Fitting a helical minibinder to a bacterial DUF234 protein

A surface that mixes aromatic and aliphatic side chains with charged ones poses a chemical problem: a binder has to shield the oily groups from water without stranding a charge or crowding its partner. This site on a bacterial DUF234 domain-containing protein was such a surface, and the starting binder was a three-helix miniprotein of 63 residues.

Target sequence: MIDLACIASGKTSRSDIESVLEMSVEPYLQRLEGEFDIIQRIQPVLSTPKSRQVKYRIQDAFLSFWFRFIYRYRSAVEIGNLEFLQQVIQRDFATYSGEWLERLFQEQLAATGQYSVIGNYWGPRNKNEIDIVALNELDKTALVAEVKRNPKNIRLSKLKEKAVKLEQKLKGYDIEYRGLSLDDLSVE

Starting binder: DEIKEPLKAFFKMASKFTGSGTSFSNADRITDAIIKFLKGSDEDERIFELLINRYFKRYIKKS

All structures and binding effects here were predicted by a model, so experiments might show something different. Each mutant was made from, and compared with, the current lead, initially the starting binder. Substitutions always refer to the binder.

The first mutant, F10P+A14R, altered helix 1, where F10 lay against target F62 and L63, and A14 against target W66. Predicted binding was far weaker, and the mutant could not be placed reliably on the target. Proline may have disrupted the helix, or arginine may have fitted poorly beside the aromatic rings.

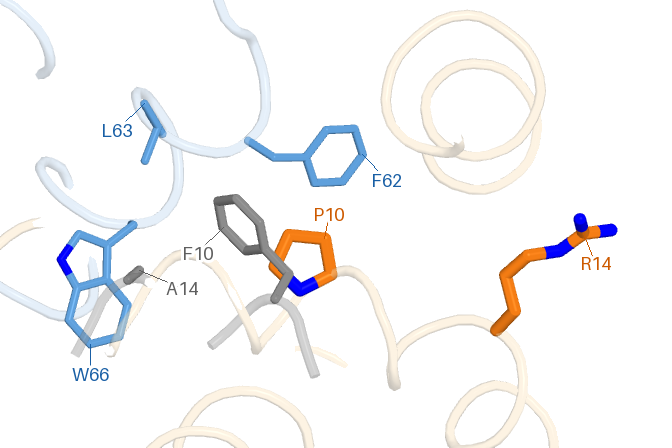
F10P+A14R overlaid on the earlier pose near target F62, L63 and W66, with old side chains gray, new ones orange and target residues blue. Here and below, any dashes link polar atoms that lie close in one sampled model; a bond that most other predictions lack is treated as absent in the text.

In L38E+L51F, binder L38 had touched target F93, while L51 had nestled among target F62, Y96, W100 and L104. The pair was predicted to diminish binding. E38 formed a backbone hydrogen bond with target Q90, and F51 met target A61, F62 and Y96 but lost W100 and L104. Poorer nonpolar packing at either position could have been responsible.

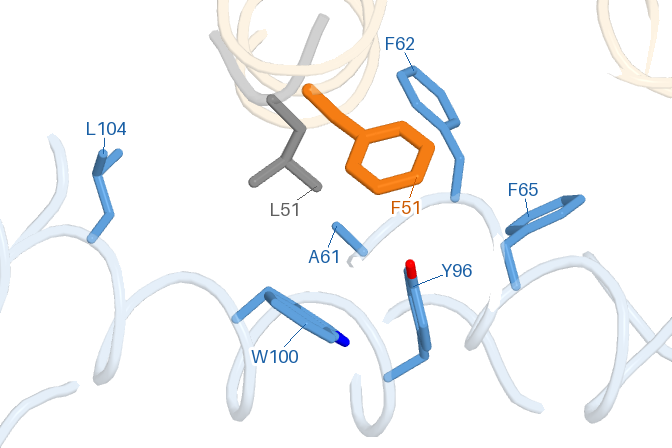
L51F among target A61, F62, Y96, W100 and L104.

A33V enlarged a helix 2 alanine that touched target Q86 and made a backbone hydrogen bond to it. Predicted affinity was higher, and this mutant became the current lead. Valine kept the packing without the hydrogen bond, and binder I30 gained contact with target L85. A little extra nonpolar bulk probably seated the helix more snugly.

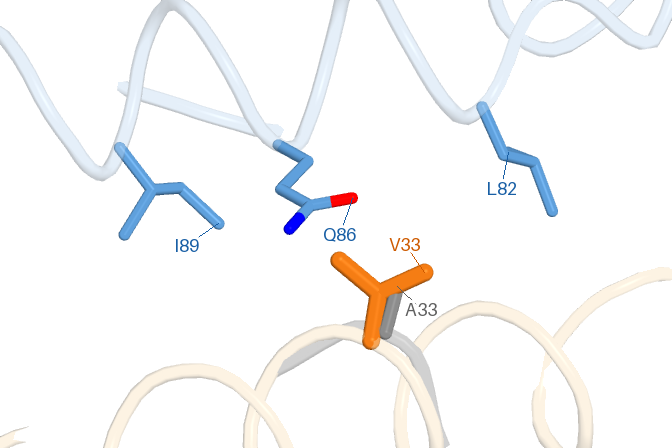
A33V beside target L82, Q86 and I89.

D44N+Y55F changed helix 3. D44 had touched target F93 and formed a salt bridge with R149; Y55 had rested on target A61, F62 and W100 and hydrogen-bonded to E107. Predicted binding was about the same, so neither substitution was kept. N44 hydrogen-bonded to target R149 and both positions retained their packing, which may have mattered more than the charge or hydroxyl.

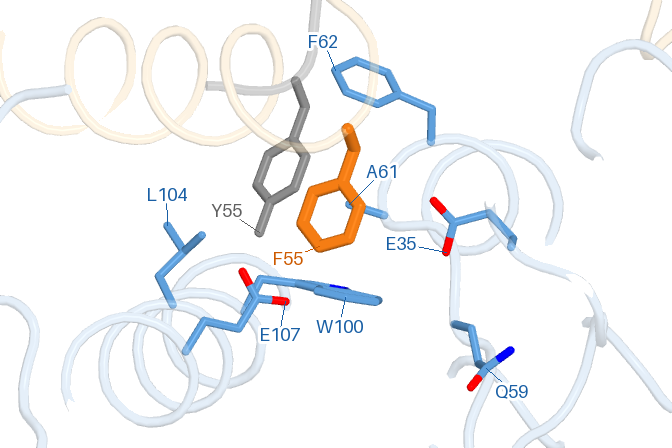
Y55F with target A61, F62, W100 and E107.

Next came F37I+R46D. F37 had covered target I89, Q90 and F93, while R46 had leaned on target L182 and paired with D183. Predicted affinity was lower. I37 reached target Q86 but no longer F93, and D46 only grazed target L182. Losing the aromatic contact, the salt bridge or both was the likely cost.

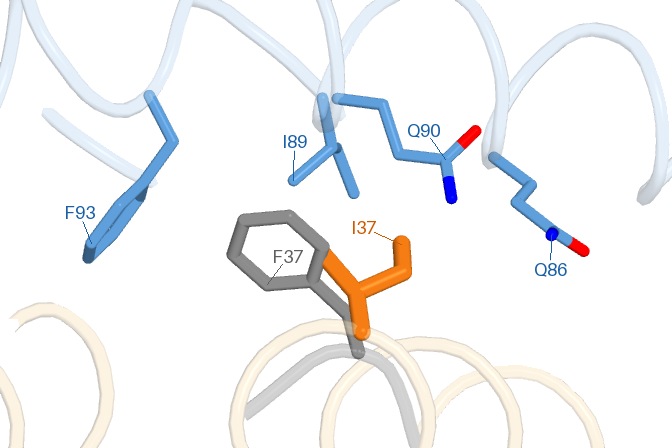
F37I near target Q86, I89, Q90 and F93.

Y55K+R58H replaced the tyrosine that contacted target A61, F62, W100 and E107, along with an arginine that had no stable partner in the current lead. The combination was predicted to be harmful to binding. K55 formed a salt bridge with target D60, and H58 remained unengaged. Since phenylalanine had been tolerated at binder position 55, the new charge pair may have been a poor exchange for a ring.

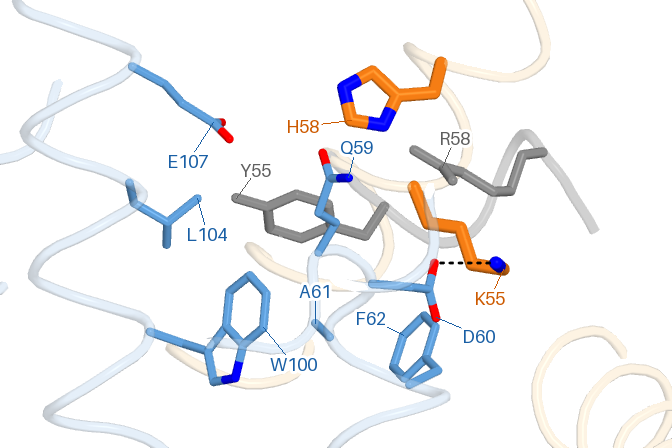
Y55K+R58H with target D60, A61, F62, W100 and E107.

In I47Y+Y59F, the isoleucine had sat against target F93, S97 and L101, and the tyrosine against target D60. Predicted affinity was much lower. No dependable bound arrangement emerged, so new contacts could not be assigned. Tyrosine may have been too bulky at position 47, although Y59F could also have contributed.

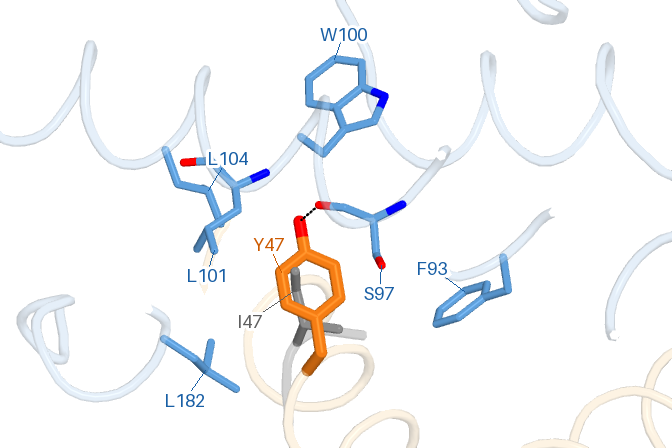
I47Y amid target F93, S97, W100 and L101.

L50I+L51I moved the branch point of two neighboring side chains. L50 had only brushed target L104, L182 and L185, whereas L51 contacted target A61, F62, Y96, W100 and L104. Binding was predicted to be weaker. I50 settled on target L185, and I51 touched just S97 and W100 of the target. Branching nearer the backbone may have suited this helical stretch less well.

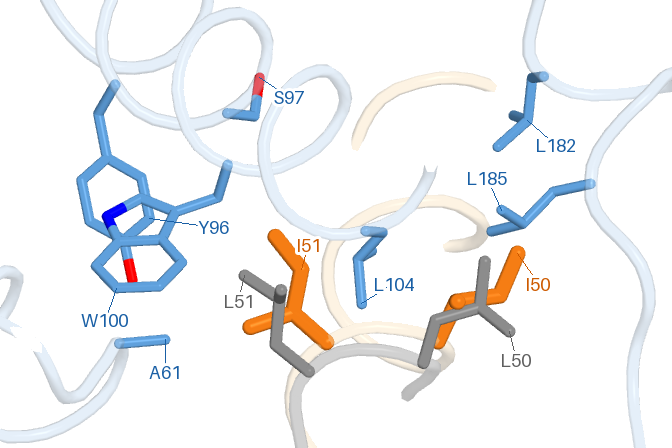
L50I+L51I facing target Y96, S97, W100, L104 and L185.

F10L+L51I combined the same change to L51 with replacement of the phenylalanine resting on target F62. Predicted affinity hardly moved, and the current lead stayed. I51 again met target S97 and W100, while L10 kept target F62, which binder F11 and A14 now touched too. Either F10L offset a cost of L51I, or L50I had caused much of the previous loss.

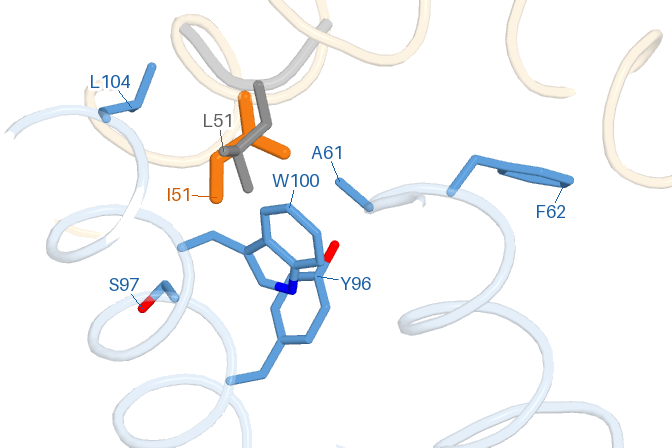
L51I among target A61, F62, Y96, S97 and W100.

R29Q+I34A altered helix 2, where R29 lay on target L82 and I34 on target F65. These substitutions were predicted to diminish binding. Both new residues kept those partners, but binder N26 lost target V77. The contacts gave no clear explanation, though alanine may have filled the space less completely.

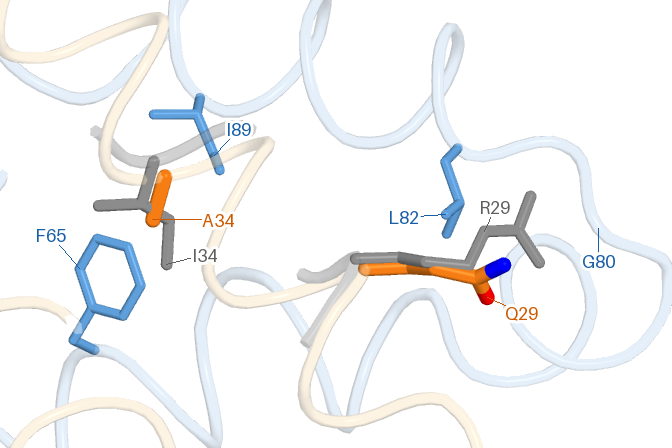
R29Q+I34A near target F65, L82 and I89.

Y55F alone removed the hydroxyl that bonded to target E107 from the ring lying on A61, F62 and W100. It was predicted to be harmless but offered no gain and was not kept. F55 preserved the ring contacts and added target D60, suggesting that the hydrogen bond contributed little.

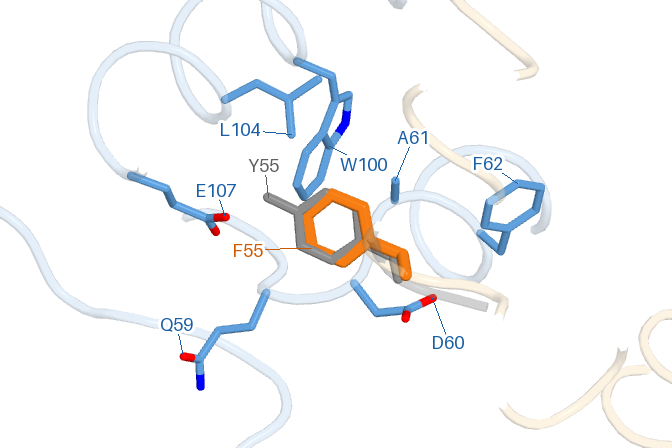
Y55F beside target D60, A61, F62, W100 and E107.

F11H exchanged the helix 1 ring that contacted target W66 and I70 for a smaller, more polar one. Predicted binding was weaker. Histidine scarcely reached either partner, although binder F17 gained target F67. This patch probably favored a larger, nonpolar ring, which is cheaper to remove from water.

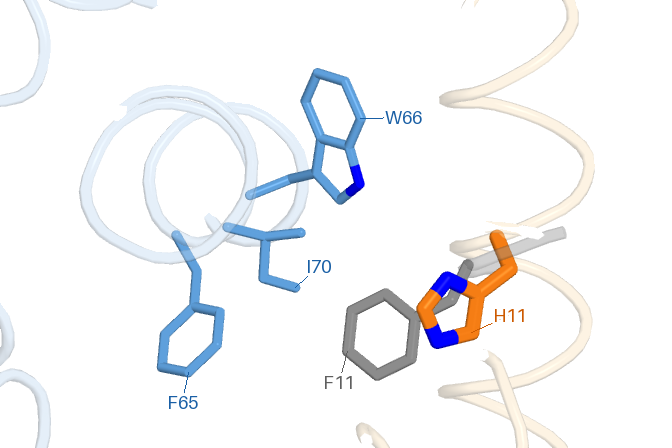
F11H against target F65, W66 and I70.

F37L+L51M replaced the ring over target I89, Q90 and F93, and the leucine among target A61, F62, Y96, W100 and L104. The mutant had lower predicted affinity. L37 lost target F93, as I37 had, and M51 retained only target Y96 and W100. Both remained hydrophobic, so shape seemed to matter as well.

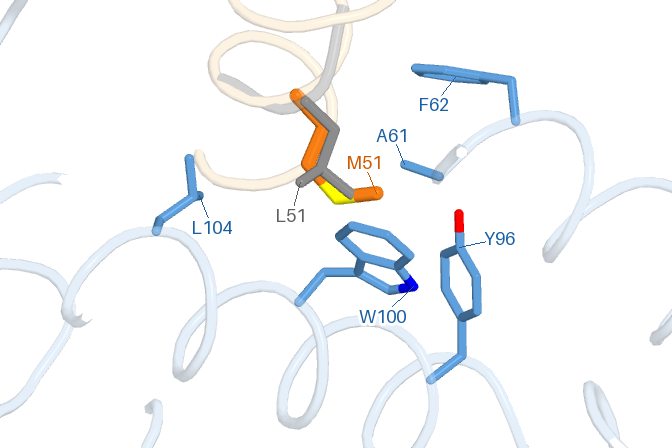
L51M with target A61, F62, Y96, W100 and L104.

In F10L+S23L, F10 had touched target F62, and S23 in helix 2 had touched target W66. The pair was predicted to boost binding and joined A33V in the current lead. L23 spread across target W66, I70, Y71, R74 and V77, while binder L10, F11 and A14 all met target F62. The broader nonpolar coverage by L23 plausibly helped, though neither substitution was tested alone.

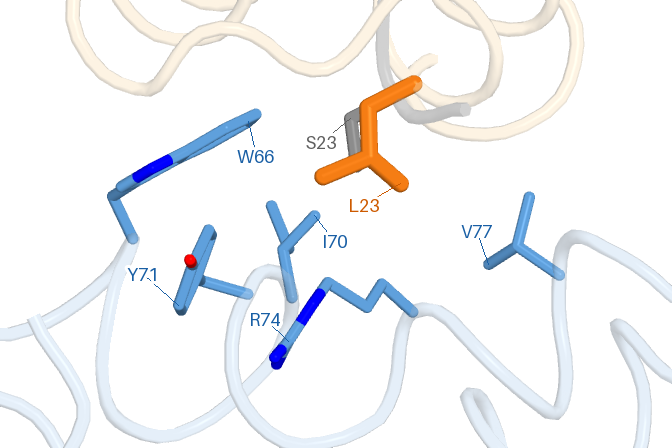
S23L near target W66, I70, Y71, R74 and V77.

T18F+L50R changed a threonine next to target M1, F67 and Y71 and a leucine now resting on target L104. Predicted binding was essentially unchanged, and the pair was dropped. F18 contacted target M1, L63 and F67; R50 added a salt bridge to target E188 and a hydrogen bond to the target backbone at S186. Binder L23, however, lost target I70 and Y71, perhaps canceling the gains.

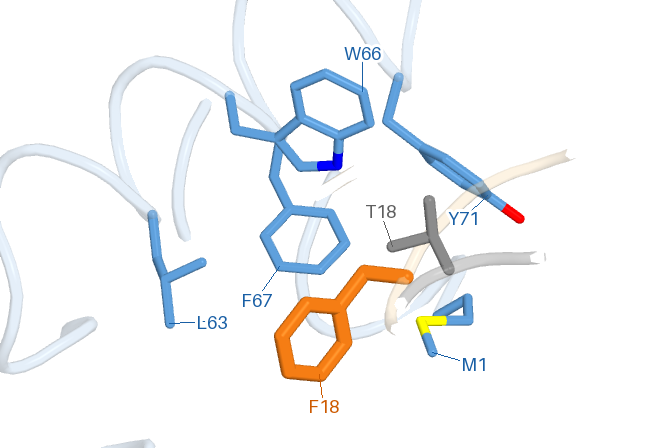
T18F beside target M1, L63, F67 and Y71.

D44N by itself neutralized the aspartate that touched target F93 and paired with R149. Predicted affinity stayed level, leaving the current lead in place. Asparagine kept both partners, its hydrogen bond apparently standing in for the salt bridge.

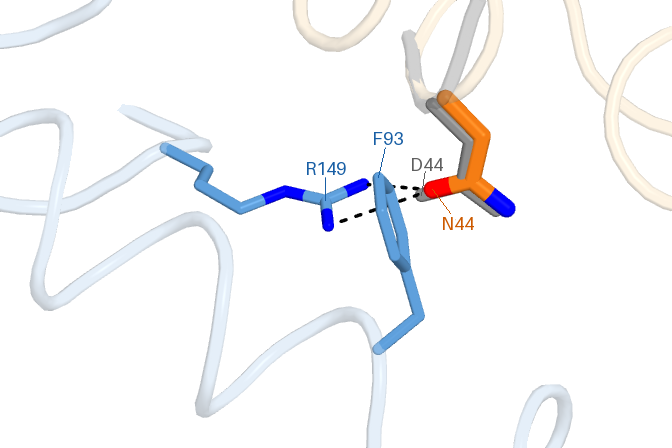
D44N with target F93 and R149.

R54P put proline into helix 3, replacing an arginine that lay on target L104 and formed a salt bridge with E107. It was predicted to be roughly neutral and was not carried forward. P54 had no lasting partner, and binder Y55 lost target A61 and W100, while binder I52 gained target F62. The contacts did not explain this tolerance.

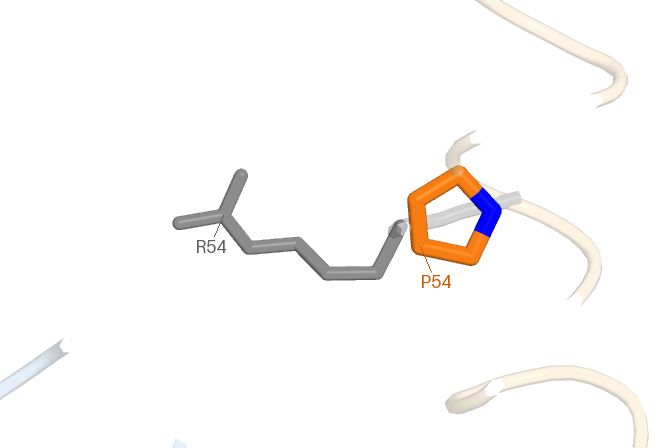
R54P, with the earlier binder overlaid on the new pose.

The best design overall carried F10L+S23L+A33V. Its predicted binding was far stronger than that of the starting binder, and its interface was modelled with confidence.

Final binder: DEIKEPLKALFKMASKFTGSGTLFSNADRITDVIIKFLKGSDEDERIFELLINRYFKRYIKKS

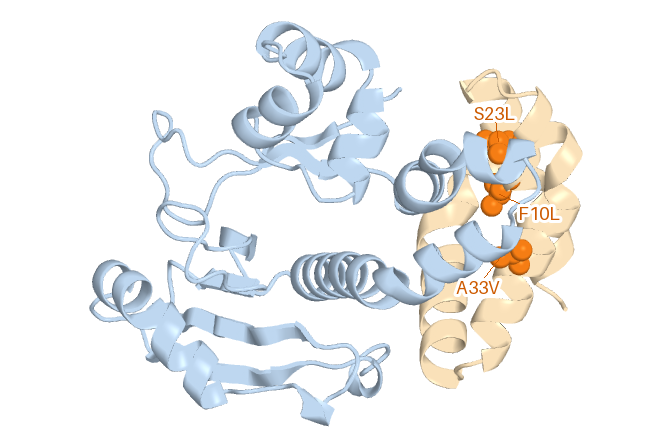
The final complex, with the target pale blue, the binder pale orange and the side chains of F10L+S23L+A33V as orange spheres.

For this target, the predictions favored well-fitted nonpolar side chains on all three binder helices. That meant phenylalanine at 11 and leucine at 23 around target W66 and I70, leucine or phenylalanine at 10 against target F62, and valine at 33 beside target Q86. Paired substitutions suggested, less firmly, keeping binder I34 against target F65, F37 and I47 around target F93, and L51 and an aromatic residue at 55 near target W100.

Some polar features appeared dispensable, including the charge of binder D44, the salt bridge of R54 and the hydroxyl of Y55. The predictions argued against histidine at 11 and, most strongly, against F10P+A14R and I47Y+Y59F. They also disfavored the mutants carrying an acid at 38 or 46, or lysine at 55, so a new charge was best avoided wherever it displaced close packing.